# Side-chain swaps in a nanobody directed at an XRE family regulator

The starting design was a 123-residue nanobody (VHH), modelled with its three binding loops against a bacterial transcriptional regulator of the XRE family.

Target sequence, possibly one domain of the protein: MRKSISDSITKTVRDLNKSGLVDDITLRNIEKLCLPEVKDYSPKKITEIRKRFNLSQAALASVFNISTSTVQKWEQGNKKPTGASRKLLDIMERKGLEALM

Starting binder sequence: QVQLQESGGGLVQAGGSLRLSCTASGRTSSLKQAGWFRQAPGKEREFVATVLLIRNIIDYADSVKGRFTISRDNAKNTVYLQMNSLKPEDTAVYYCAAGNKLSFRPAAGFDYWGQGTQVTVSS

Predicted structure:
């Protein structure tokens, strides 16, 4: 989701929540979908996160439902994580591996 | 709690195959991972393979990747280790392990252990 569209949706839903028209659970769910673009992940940072959770490259690929080759390219610097993969890295780093299960 | 029983060990020539079985009984519904470790005489216990039970995510030690396969039969509460292309350095006592948390590799993350089964690979 593009950031400008995401910001607009989030602001609208927050305003509706303040007015009592949208409950806290709905607001929280929409905010999760509209989280801002997460930070860039360097190859070294990806390797650090993976090793923090005792994952091989193949195991990380399985958790993210991507190819092992993709994880290898990330850690070599030949490809950057994009889209859902950046969000999954952010969630795993902040909330741990069990949050992805 | 949970009880684990290994079987399938034995003597085999190099290049041969064995399949180990591990059957779990007791309060198995809380288990999140199962795996295999091994210990050769005079050495530290070594990680071999882990499977995460929720999503069937599998990891192997580099020394066994491509030769060993972990699998499971949920109806029997059983985890298998198929060991192909066995080498003398695979000689060890093999332990089945299971745990209530996701840790993958460290032995400290496994709460329950079998008594072990001997695998001997001769030249």
């Amino acid at each position: 989701m593009r950031k400008s569209i995401s910001d607009s949706i989030t602001k609208t839903v927050r305003d509706l929540n303040k007015s009592g028209l949208v409950d806290d659970i709905t607001l929280r769910n929409i905010e999760k979908l509209c989280l801002p673009e997460v930070k860039d992940y360097s190859p070294k940072k990806i390797t650090e996160i993976r090793k923090r959770f005792n994952l091989s490259q193949a195991a990380l690929a399985s958790v993210f439902n991507i190819s092992t080759s993709t994880v290898q390219k990330w850690e070599q610097g030949n490809k950057k994580p994009t889209g859902a993969s950046r969000k999954l890295l952010d969630i795993m780093e902040r909330k741990g591996l069990e949050a992805l299960m | 709690q949970v009880q684990l029983q290994e079987s399938g060990g034995g003597l085999v020539q190099a290049g041969g195959s064995l399949r180990l079985s591990c059957t779990a009984s007791g309060r198995t519904s809380s288990l999140k991972q199962a795996g295999w470790f091994r210990q050769a005489p005079g050495k530290e216990r070594e990680f071999v393979a882990t499977v995460l039970l929720i999503r069937n995510i599998i990891d192997y030690a580099d020394s066994v990747k491509g030769r060993f396969t972990i699998s499971r039969d949920n109806a029997k509460n059983t985890v298998y280790l198929q060991m192909n292309s066995l080498k003398p350095e695979d000689t060890a006592v093999y332990y089945c392990a299971a745990g209530n948390k996701l840790s993958f590799r460290p032995a400290a993350g496994f709460d329950y252990w079998g008594q072990g089964t001997q695998v001997t690979v001769s030249s």

Residues are numbered sequentially along each chain, without an antibody numbering scheme. All structures and changes in binding came from computation, and none from measurement.

In the binder's CDR1, Lys32 formed a salt bridge with target Glu98. In CDR2, Arg55 hydrogen-bonded to the backbone of target Ser62, Val63 and Leu100 and lay against Val63 and Met101. Binder Ile57 covered target Ser62, Val63 and Met101, while binder Asp59 hydrogen-bonded to target Ser56 and rested against Ala59. In CDR3, Leu102 met target Glu98 and Met101, Phe104 sat on a hydrophobic patch of target Leu55, Ala59 and Leu97, and Pro106 leaned on target Asn54. Each mutant was made from, and compared with, the best design so far, called the reference.

(1) When p.Ile57Pro + p.Asp59Pro + p.Pro106Leu was introduced, the predicted verdict for binding was severe impairment. The mutant could not be placed reliably on the target. Proline at binder position 59 could not supply the side-chain hydrogen bond to target Ser56, and two prolines, with their restricted geometry and missing amide hydrogens, may have distorted CDR2. All three swaps altered contact residues, so none could be blamed alone.

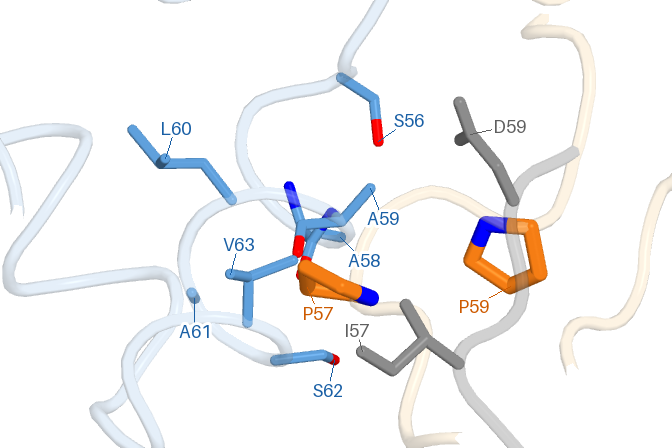
The swaps p.Ile57Pro + p.Asp59Pro are overlaid on the reference pose, with old side chains gray, new ones orange and target residues, including Ser56, Ala59, Ser62 and Val63, blue. In every panel, a dashed line is a polar contact in that particular model; the description keeps to bonds found in a majority of the models.

(2) For p.Gly99Ala, the computed binding outlook was neutral. Neither glycine nor alanine at this CDR3 position kept a lasting contact with the target, although binder Phe104 gained one with target Asn54. The added methyl group seemed to be tolerated without being useful, and the starting design remained the reference.

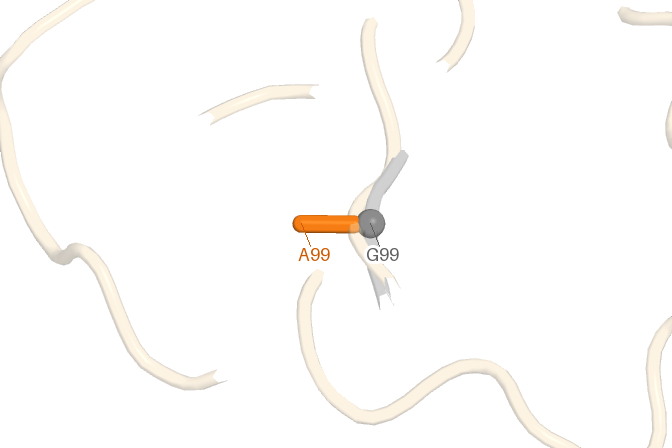
The swap p.Gly99Ala is shown, with no target residue near enough to draw.

(3) What p.Leu102Asn did to predicted binding was strengthen it. Leucine had offered only a nonpolar side chain to target Glu98 and Met101. Asparagine stayed against both and added hydrogen bonds to Glu98 through its side chain and backbone. Elsewhere, binder Phe104 reached target Val63, while binder Ile57 lost target Met101. In this setting, a short amide able to donate to a carboxylate probably suited the site better. This mutant became the reference.

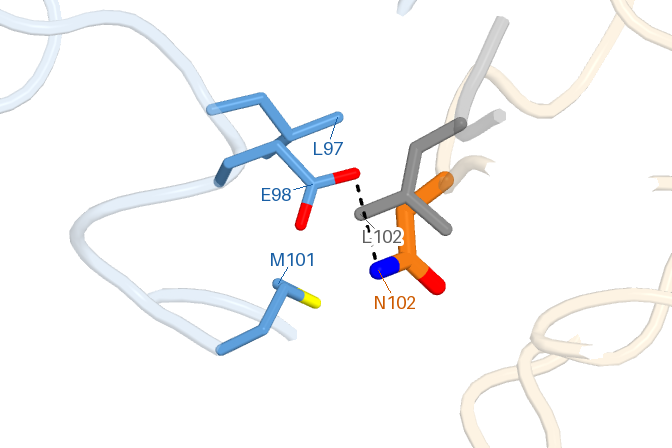
The swap p.Leu102Asn is shown beside target Leu97, Glu98 and Met101.

(4) With the binder carrying p.Leu53Arg, its affinity for the target was expected to hold steady. This CDR2 position had no persistent target contact before or after, so the new charge found no partner across the interface. Binder Ile54 gained contact with target Met101, whereas binder Arg55 lost its packing against target Val63 and Met101 and its hydrogen bond to Leu100. The rearrangement brought no net benefit, and the swap was dropped.

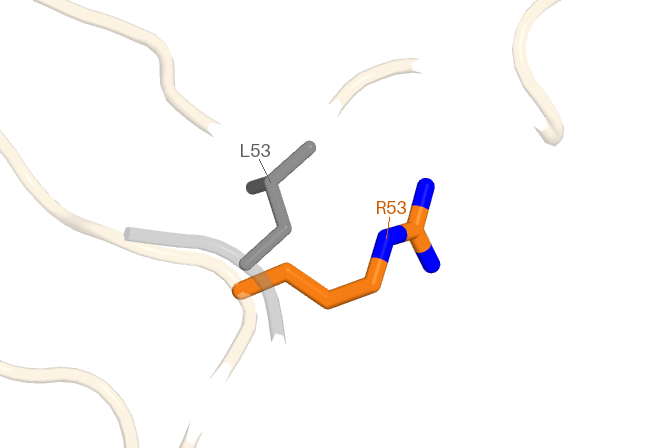
The swap p.Leu53Arg is shown, with no target residue in drawing range.

(5) Here p.Asp59Tyr + p.Lys101Tyr + p.Phe104Gly sharply lowered predicted binding. No dependable bound arrangement emerged. Binder Lys101 had only grazed target Glu98, but the other swaps removed the carboxylate bonded to target Ser56 and the ring covering target Leu55, Ala59, Val63 and Leu97. Either loss could plausibly have been costly, and this mutant did not separate them.

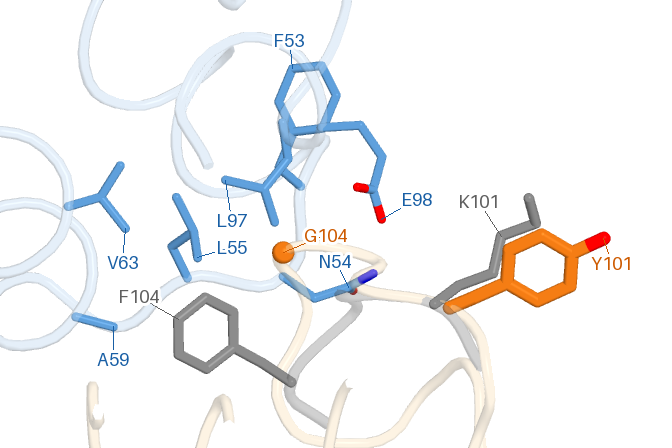
The swaps p.Lys101Tyr + p.Phe104Gly are overlaid on the reference pose near target Leu55, Ala59, Val63, Leu97 and Glu98.

(6) The complex of the target and the binder bearing p.Lys101Arg was predicted to be about as tight as the reference complex. Arginine, like lysine, only brushed target Glu98. The swap preserved a positive charge at the margin of the interface, where the shape of the charged group apparently mattered little. The reference was unchanged.

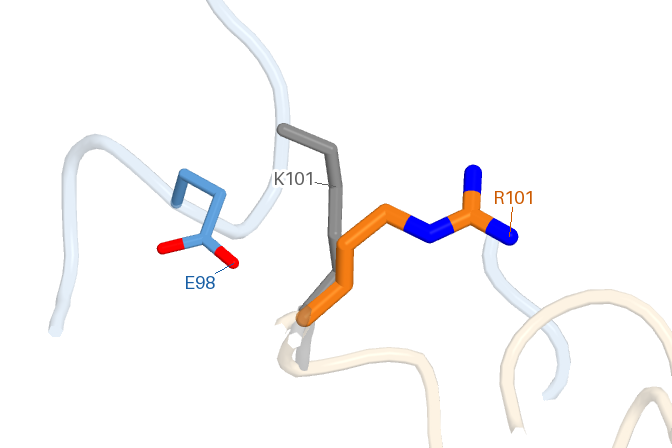
The swap p.Lys101Arg is shown with target Glu98.

(7) When p.Pro106Gly was introduced, the computed verdict was impaired binding. Proline had rested against target Asn54, which glycine scarcely reached. Removing the ring also freed the backbone, and no new contact appeared in this background to offset the lost packing or the probable gain in CDR3 flexibility. The reference kept its proline.

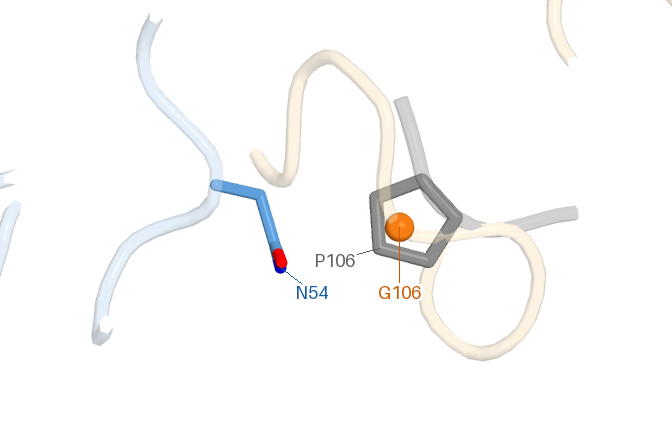
The swap p.Pro106Gly is shown with target Asn54.

(8) For p.Asn102Gln, the predicted binding outlook was negative. Glutamine still hydrogen-bonded to target Glu98 and touched Met101, but the backbone hydrogen bond and packing with Glu98 disappeared. Binder Leu52 also lost its contact with target Met101, and binder Arg55 and Phe104 no longer lay against target Val63. Because the amide was retained, the extra methylene group had probably nudged the neighbouring loops out of position. Asparagine stayed.

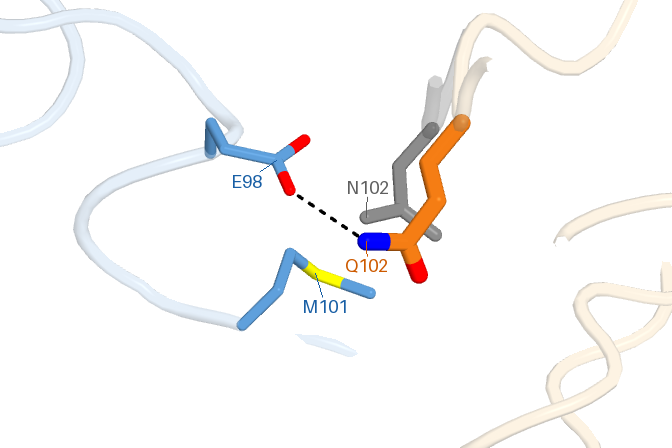
The swap p.Asn102Gln is shown beside target Glu98 and Met101.

(9) What p.Leu52Pro did to modelled binding was weaken it. The new CDR2 residue still met target Met101, and binder Ile57 gained contacts with target Ala59 and Met101. However, the salt bridge from binder Lys32 to target Glu98 was lost, as was the packing of binder Arg55 against target Val63 and of binder Phe104 against target Ala59. Such scattered changes suggested that proline had altered how the loops were seated. The swap was discarded.

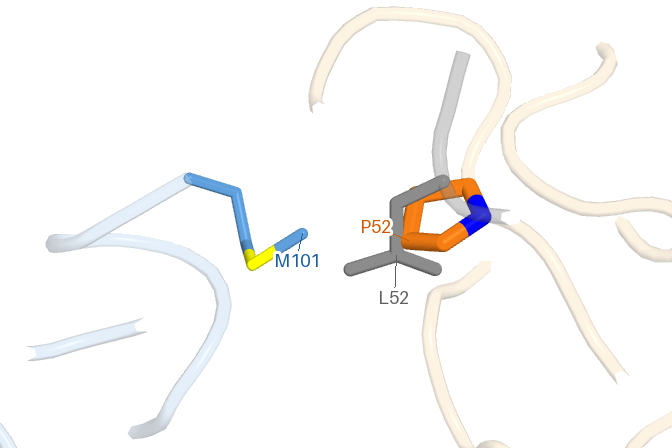
The swap p.Leu52Pro is shown with target Met101.

(10) With the binder carrying p.Leu52Thr + p.Lys101Arg + p.Ser103Val, its affinity was expected to rise. Threonine kept the contact with target Met101, arginine made no lasting contact, and valine, like serine, only skimmed target Phe53 and Asn54. Binder Ile57 and Phe104 both closed onto target Met101, while packing was lost between binder Asn102 and target Glu98 and between binder Phe104 and target Val63. Better enclosure of the methionine may explain the gain. The arginine swap had been neutral alone, but the other two were not isolated, so the credit belonged to the set. All three were carried into the new reference.

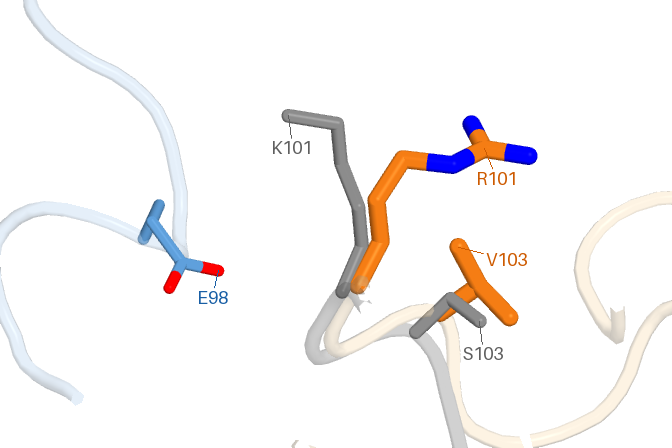
The swaps p.Lys101Arg + p.Ser103Val are shown with target Glu98.

(11) Here p.Thr52Ser greatly lowered computed binding. Serine retained the hydroxyl but lacked threonine's methyl group, and it hardly reached target Met101. Binder Phe104 also lost contact with target Ala59. Leucine, proline and threonine had all lain against the methionine, which suggested that this position needed more nonpolar bulk than serine offered. Threonine was retained.

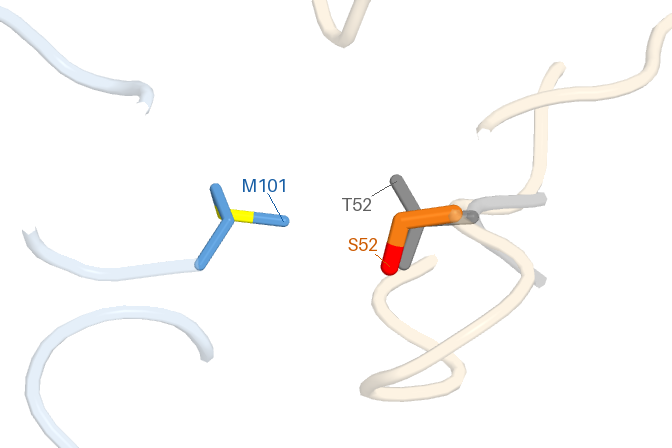
The swap p.Thr52Ser is shown with target Met101.

(12) The complex formed by the binder bearing p.Asn102Leu was predicted to be about as tight as the reference complex. Restoring leucine exchanged the hydrogen bond to target Glu98 for packing against it and kept the contact with Met101. Binder Val103 gained a backbone hydrogen bond to target Asn54, and binder Phe104 traded target Met101 for Asn54. These contacts may have compensated, so the advantage of asparagine in mutant 3 appeared to depend on its surroundings. The reference kept Asn102.

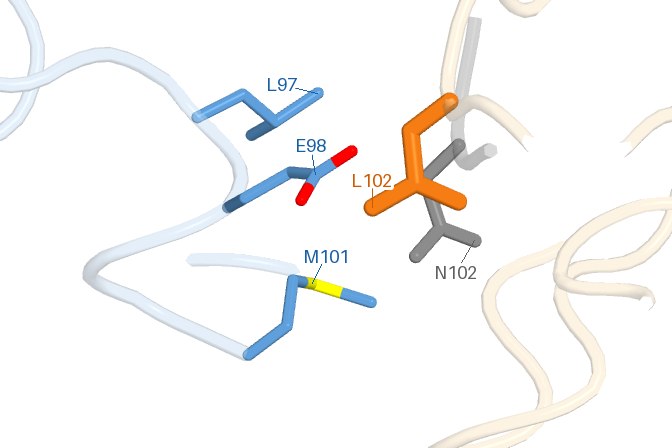
The swap p.Asn102Leu is shown beside target Leu97, Glu98 and Met101.

(13) When p.Asp59Thr was introduced, the predicted verdict was a large loss of binding. Aspartate had hydrogen-bonded to target Ser56 and lain against Ala59, whereas the mutant had no trustworthy placement. Threonine can also form hydrogen bonds, but it is uncharged and branches next to the backbone. This single swap suggested that the site depended on the carboxylate's charge or geometry, and it was not kept.

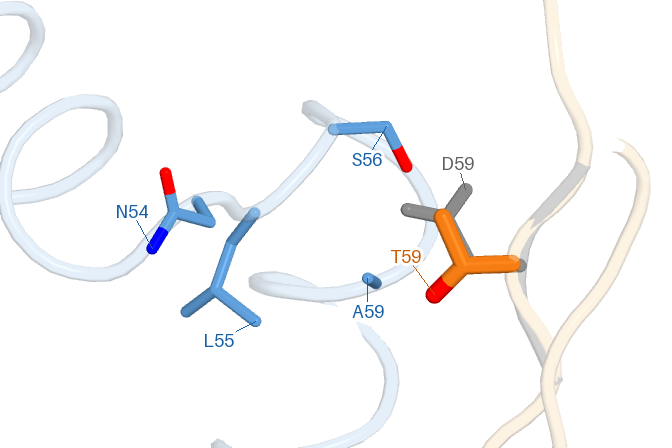
The swap p.Asp59Thr is overlaid on the reference pose near target Asn54, Leu55, Ser56 and Ala59.

(14) For p.Thr52Val + p.Asn102Leu + p.Arg105Thr, the computed binding outlook was strongly negative. The modelled complex was too uncertain for its contacts to be read. Valine preserved threonine's shape beside target Met101 but lacked its hydroxyl, and binder Arg105 had made only glancing contact with target Asn54 and Ser56. Since the leucine swap was neutral alone, the other swaps or their combination were the likelier cause, though the old contacts did not explain so large a loss. The reference stood.

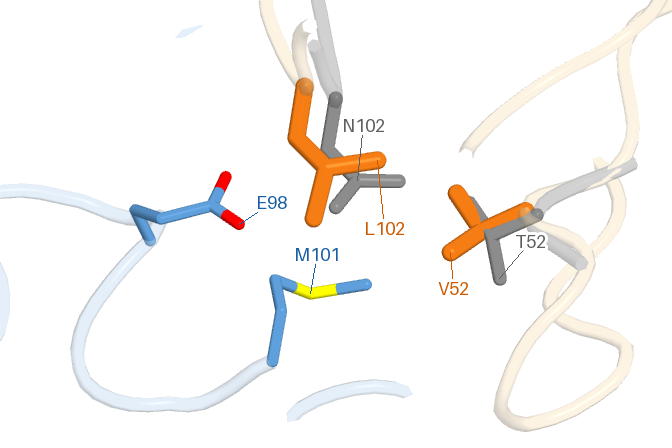
The swaps p.Thr52Val + p.Asn102Leu are overlaid on the reference pose near target Glu98 and Met101.

(15) What p.Arg55Tyr did to predicted binding was weaken it severely. Arginine had hydrogen-bonded to the backbone of target Ser62, Val63 and Leu100 while lying along Val63 and Met101. With tyrosine, no convincing bound position was found. A guanidinium group on a flexible chain can donate to several carbonyls at once, which a rigid ring with a lone hydroxyl probably could not reproduce. Arginine stayed.

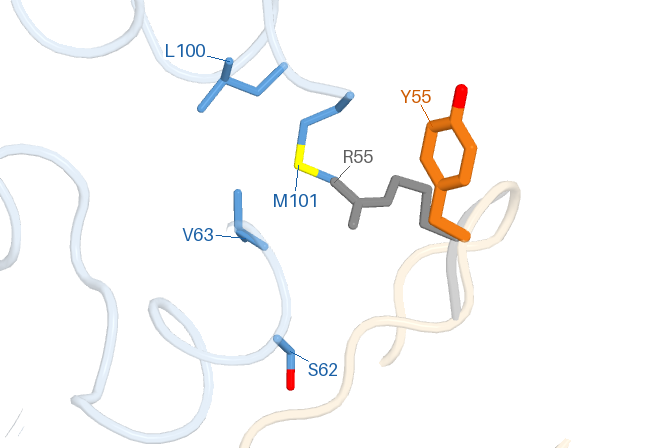
The swap p.Arg55Tyr is shown with target Ser62, Val63, Leu100 and Met101.

(16) With the binder carrying p.Pro106Ile, its affinity was expected to fall steeply. Isoleucine rested against target Asn54 as proline had, so the contacts did not account for the result. A bulky, branched residue may have fitted this part of CDR3 poorly. The swap was set aside.

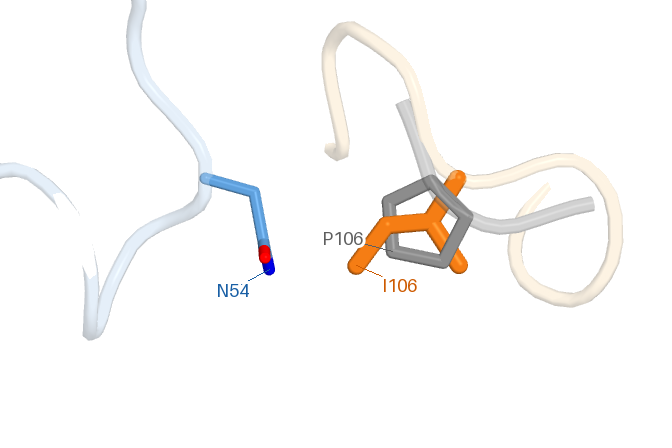
The swap p.Pro106Ile is shown with target Asn54.

(17) Here p.Phe104Trp markedly lowered modelled binding. Phenylalanine had nestled among target Leu55, Ala59, Leu97 and Met101, but the tryptophan mutant could not be seated with any confidence. Although both residues are aromatic, the larger indole was probably too much for the space available. The reference kept phenylalanine.

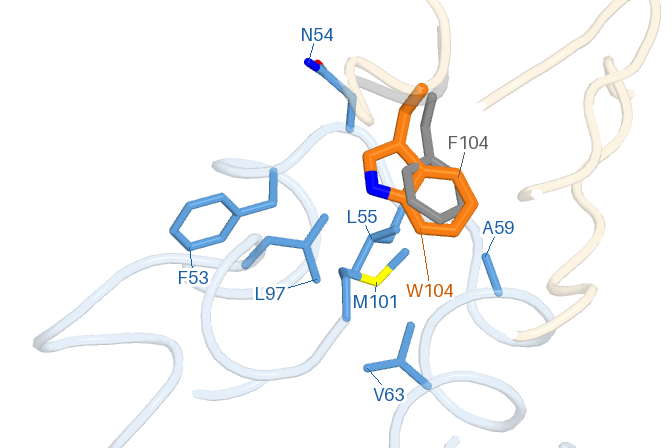
The swap p.Phe104Trp is shown among target residues including Leu55, Ala59, Val63, Leu97 and Met101.

(18) The complex formed by the binder bearing p.Pro106Gly was predicted to be tighter than the reference complex. Glycine again scarcely reached target Asn54, but this time binder Arg105 formed a backbone-to-backbone hydrogen bond with that residue, and binder Phe104 regained target Val63. The same swap had been unfavourable in mutant 7, before the changes at binder positions 52, 101 and 103. With those present, glycine's freedom may have let the loop settle closer. This mutant became the reference.

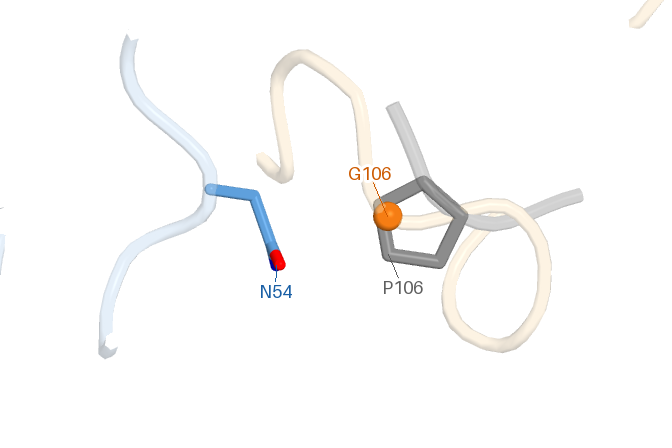
The swap p.Pro106Gly is shown beside target Asn54.

(19) When p.Ala34Met was introduced, the predicted verdict for binding was no appreciable change. Neither residue at this CDR1 position held a contact with the target, and the longer side chain was apparently accommodated without helping the interface. It was not carried forward.

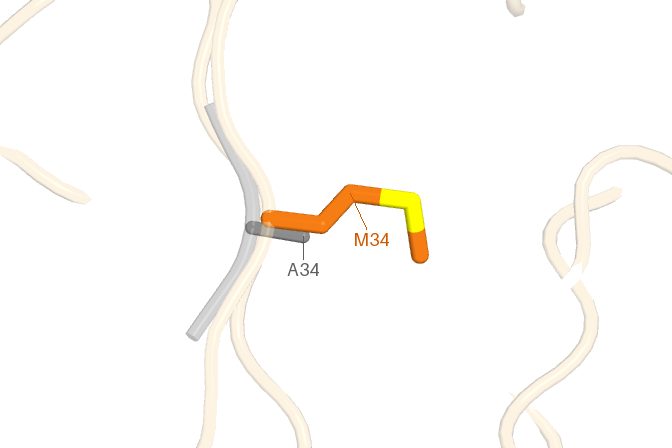
The swap p.Ala34Met is shown, with no target residue close enough to appear.

The best design overall was mutant 18, which differed from the start by p.Leu52Thr + p.Lys101Arg + p.Leu102Asn + p.Ser103Val + p.Pro106Gly. Its predicted binding was far better than that of the starting design, although its interface was modelled with only moderate confidence.

Final binder sequence: QVQLQESGGGLVQAGGSLRLSCTASGRTSSLKQAGWFRQAPGKEREFVATVTLIRNIIDYADSVKGRFTISRDNAKNTVYLQMNSLKPEDTAVYYCAAGNRNVFRGAAGFDYWGQGTQVTVSS

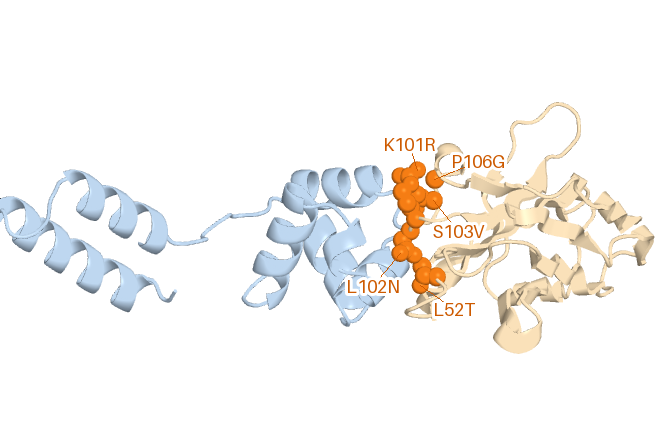
The whole final complex is shown with the target pale blue, the binder pale orange and the side chains that differ from the start as orange spheres.

Taken together, the predictions favoured a binder that covered the nonpolar surface of target Leu55, Ala59, Val63, Leu97 and Met101 with closely fitting side chains. On the binder, that meant phenylalanine at 104, supported by Ile57 and by a residue at 52, such as threonine, large enough to reach the methionine. The favoured polar anchors were binder Arg55, donating to the target backbone, and binder Asp59, accepting from target Ser56. Target Glu98 was met by binder Lys32, which was never varied, and by asparagine at binder position 102, where leucine did as well in one background. Glycine at 106 was favoured only where the neighbouring backbone also engaged target Asn54.

The predictions argued against proline or serine at binder position 52, tyrosine at 55, threonine at 59, glutamine at 102, tryptophan at 104 and isoleucine at 106. Single swaps at positions with little or no target contact (34, 53, 99 and 101) made little difference, whereas within the interface even one carbon more or less could lower predicted binding.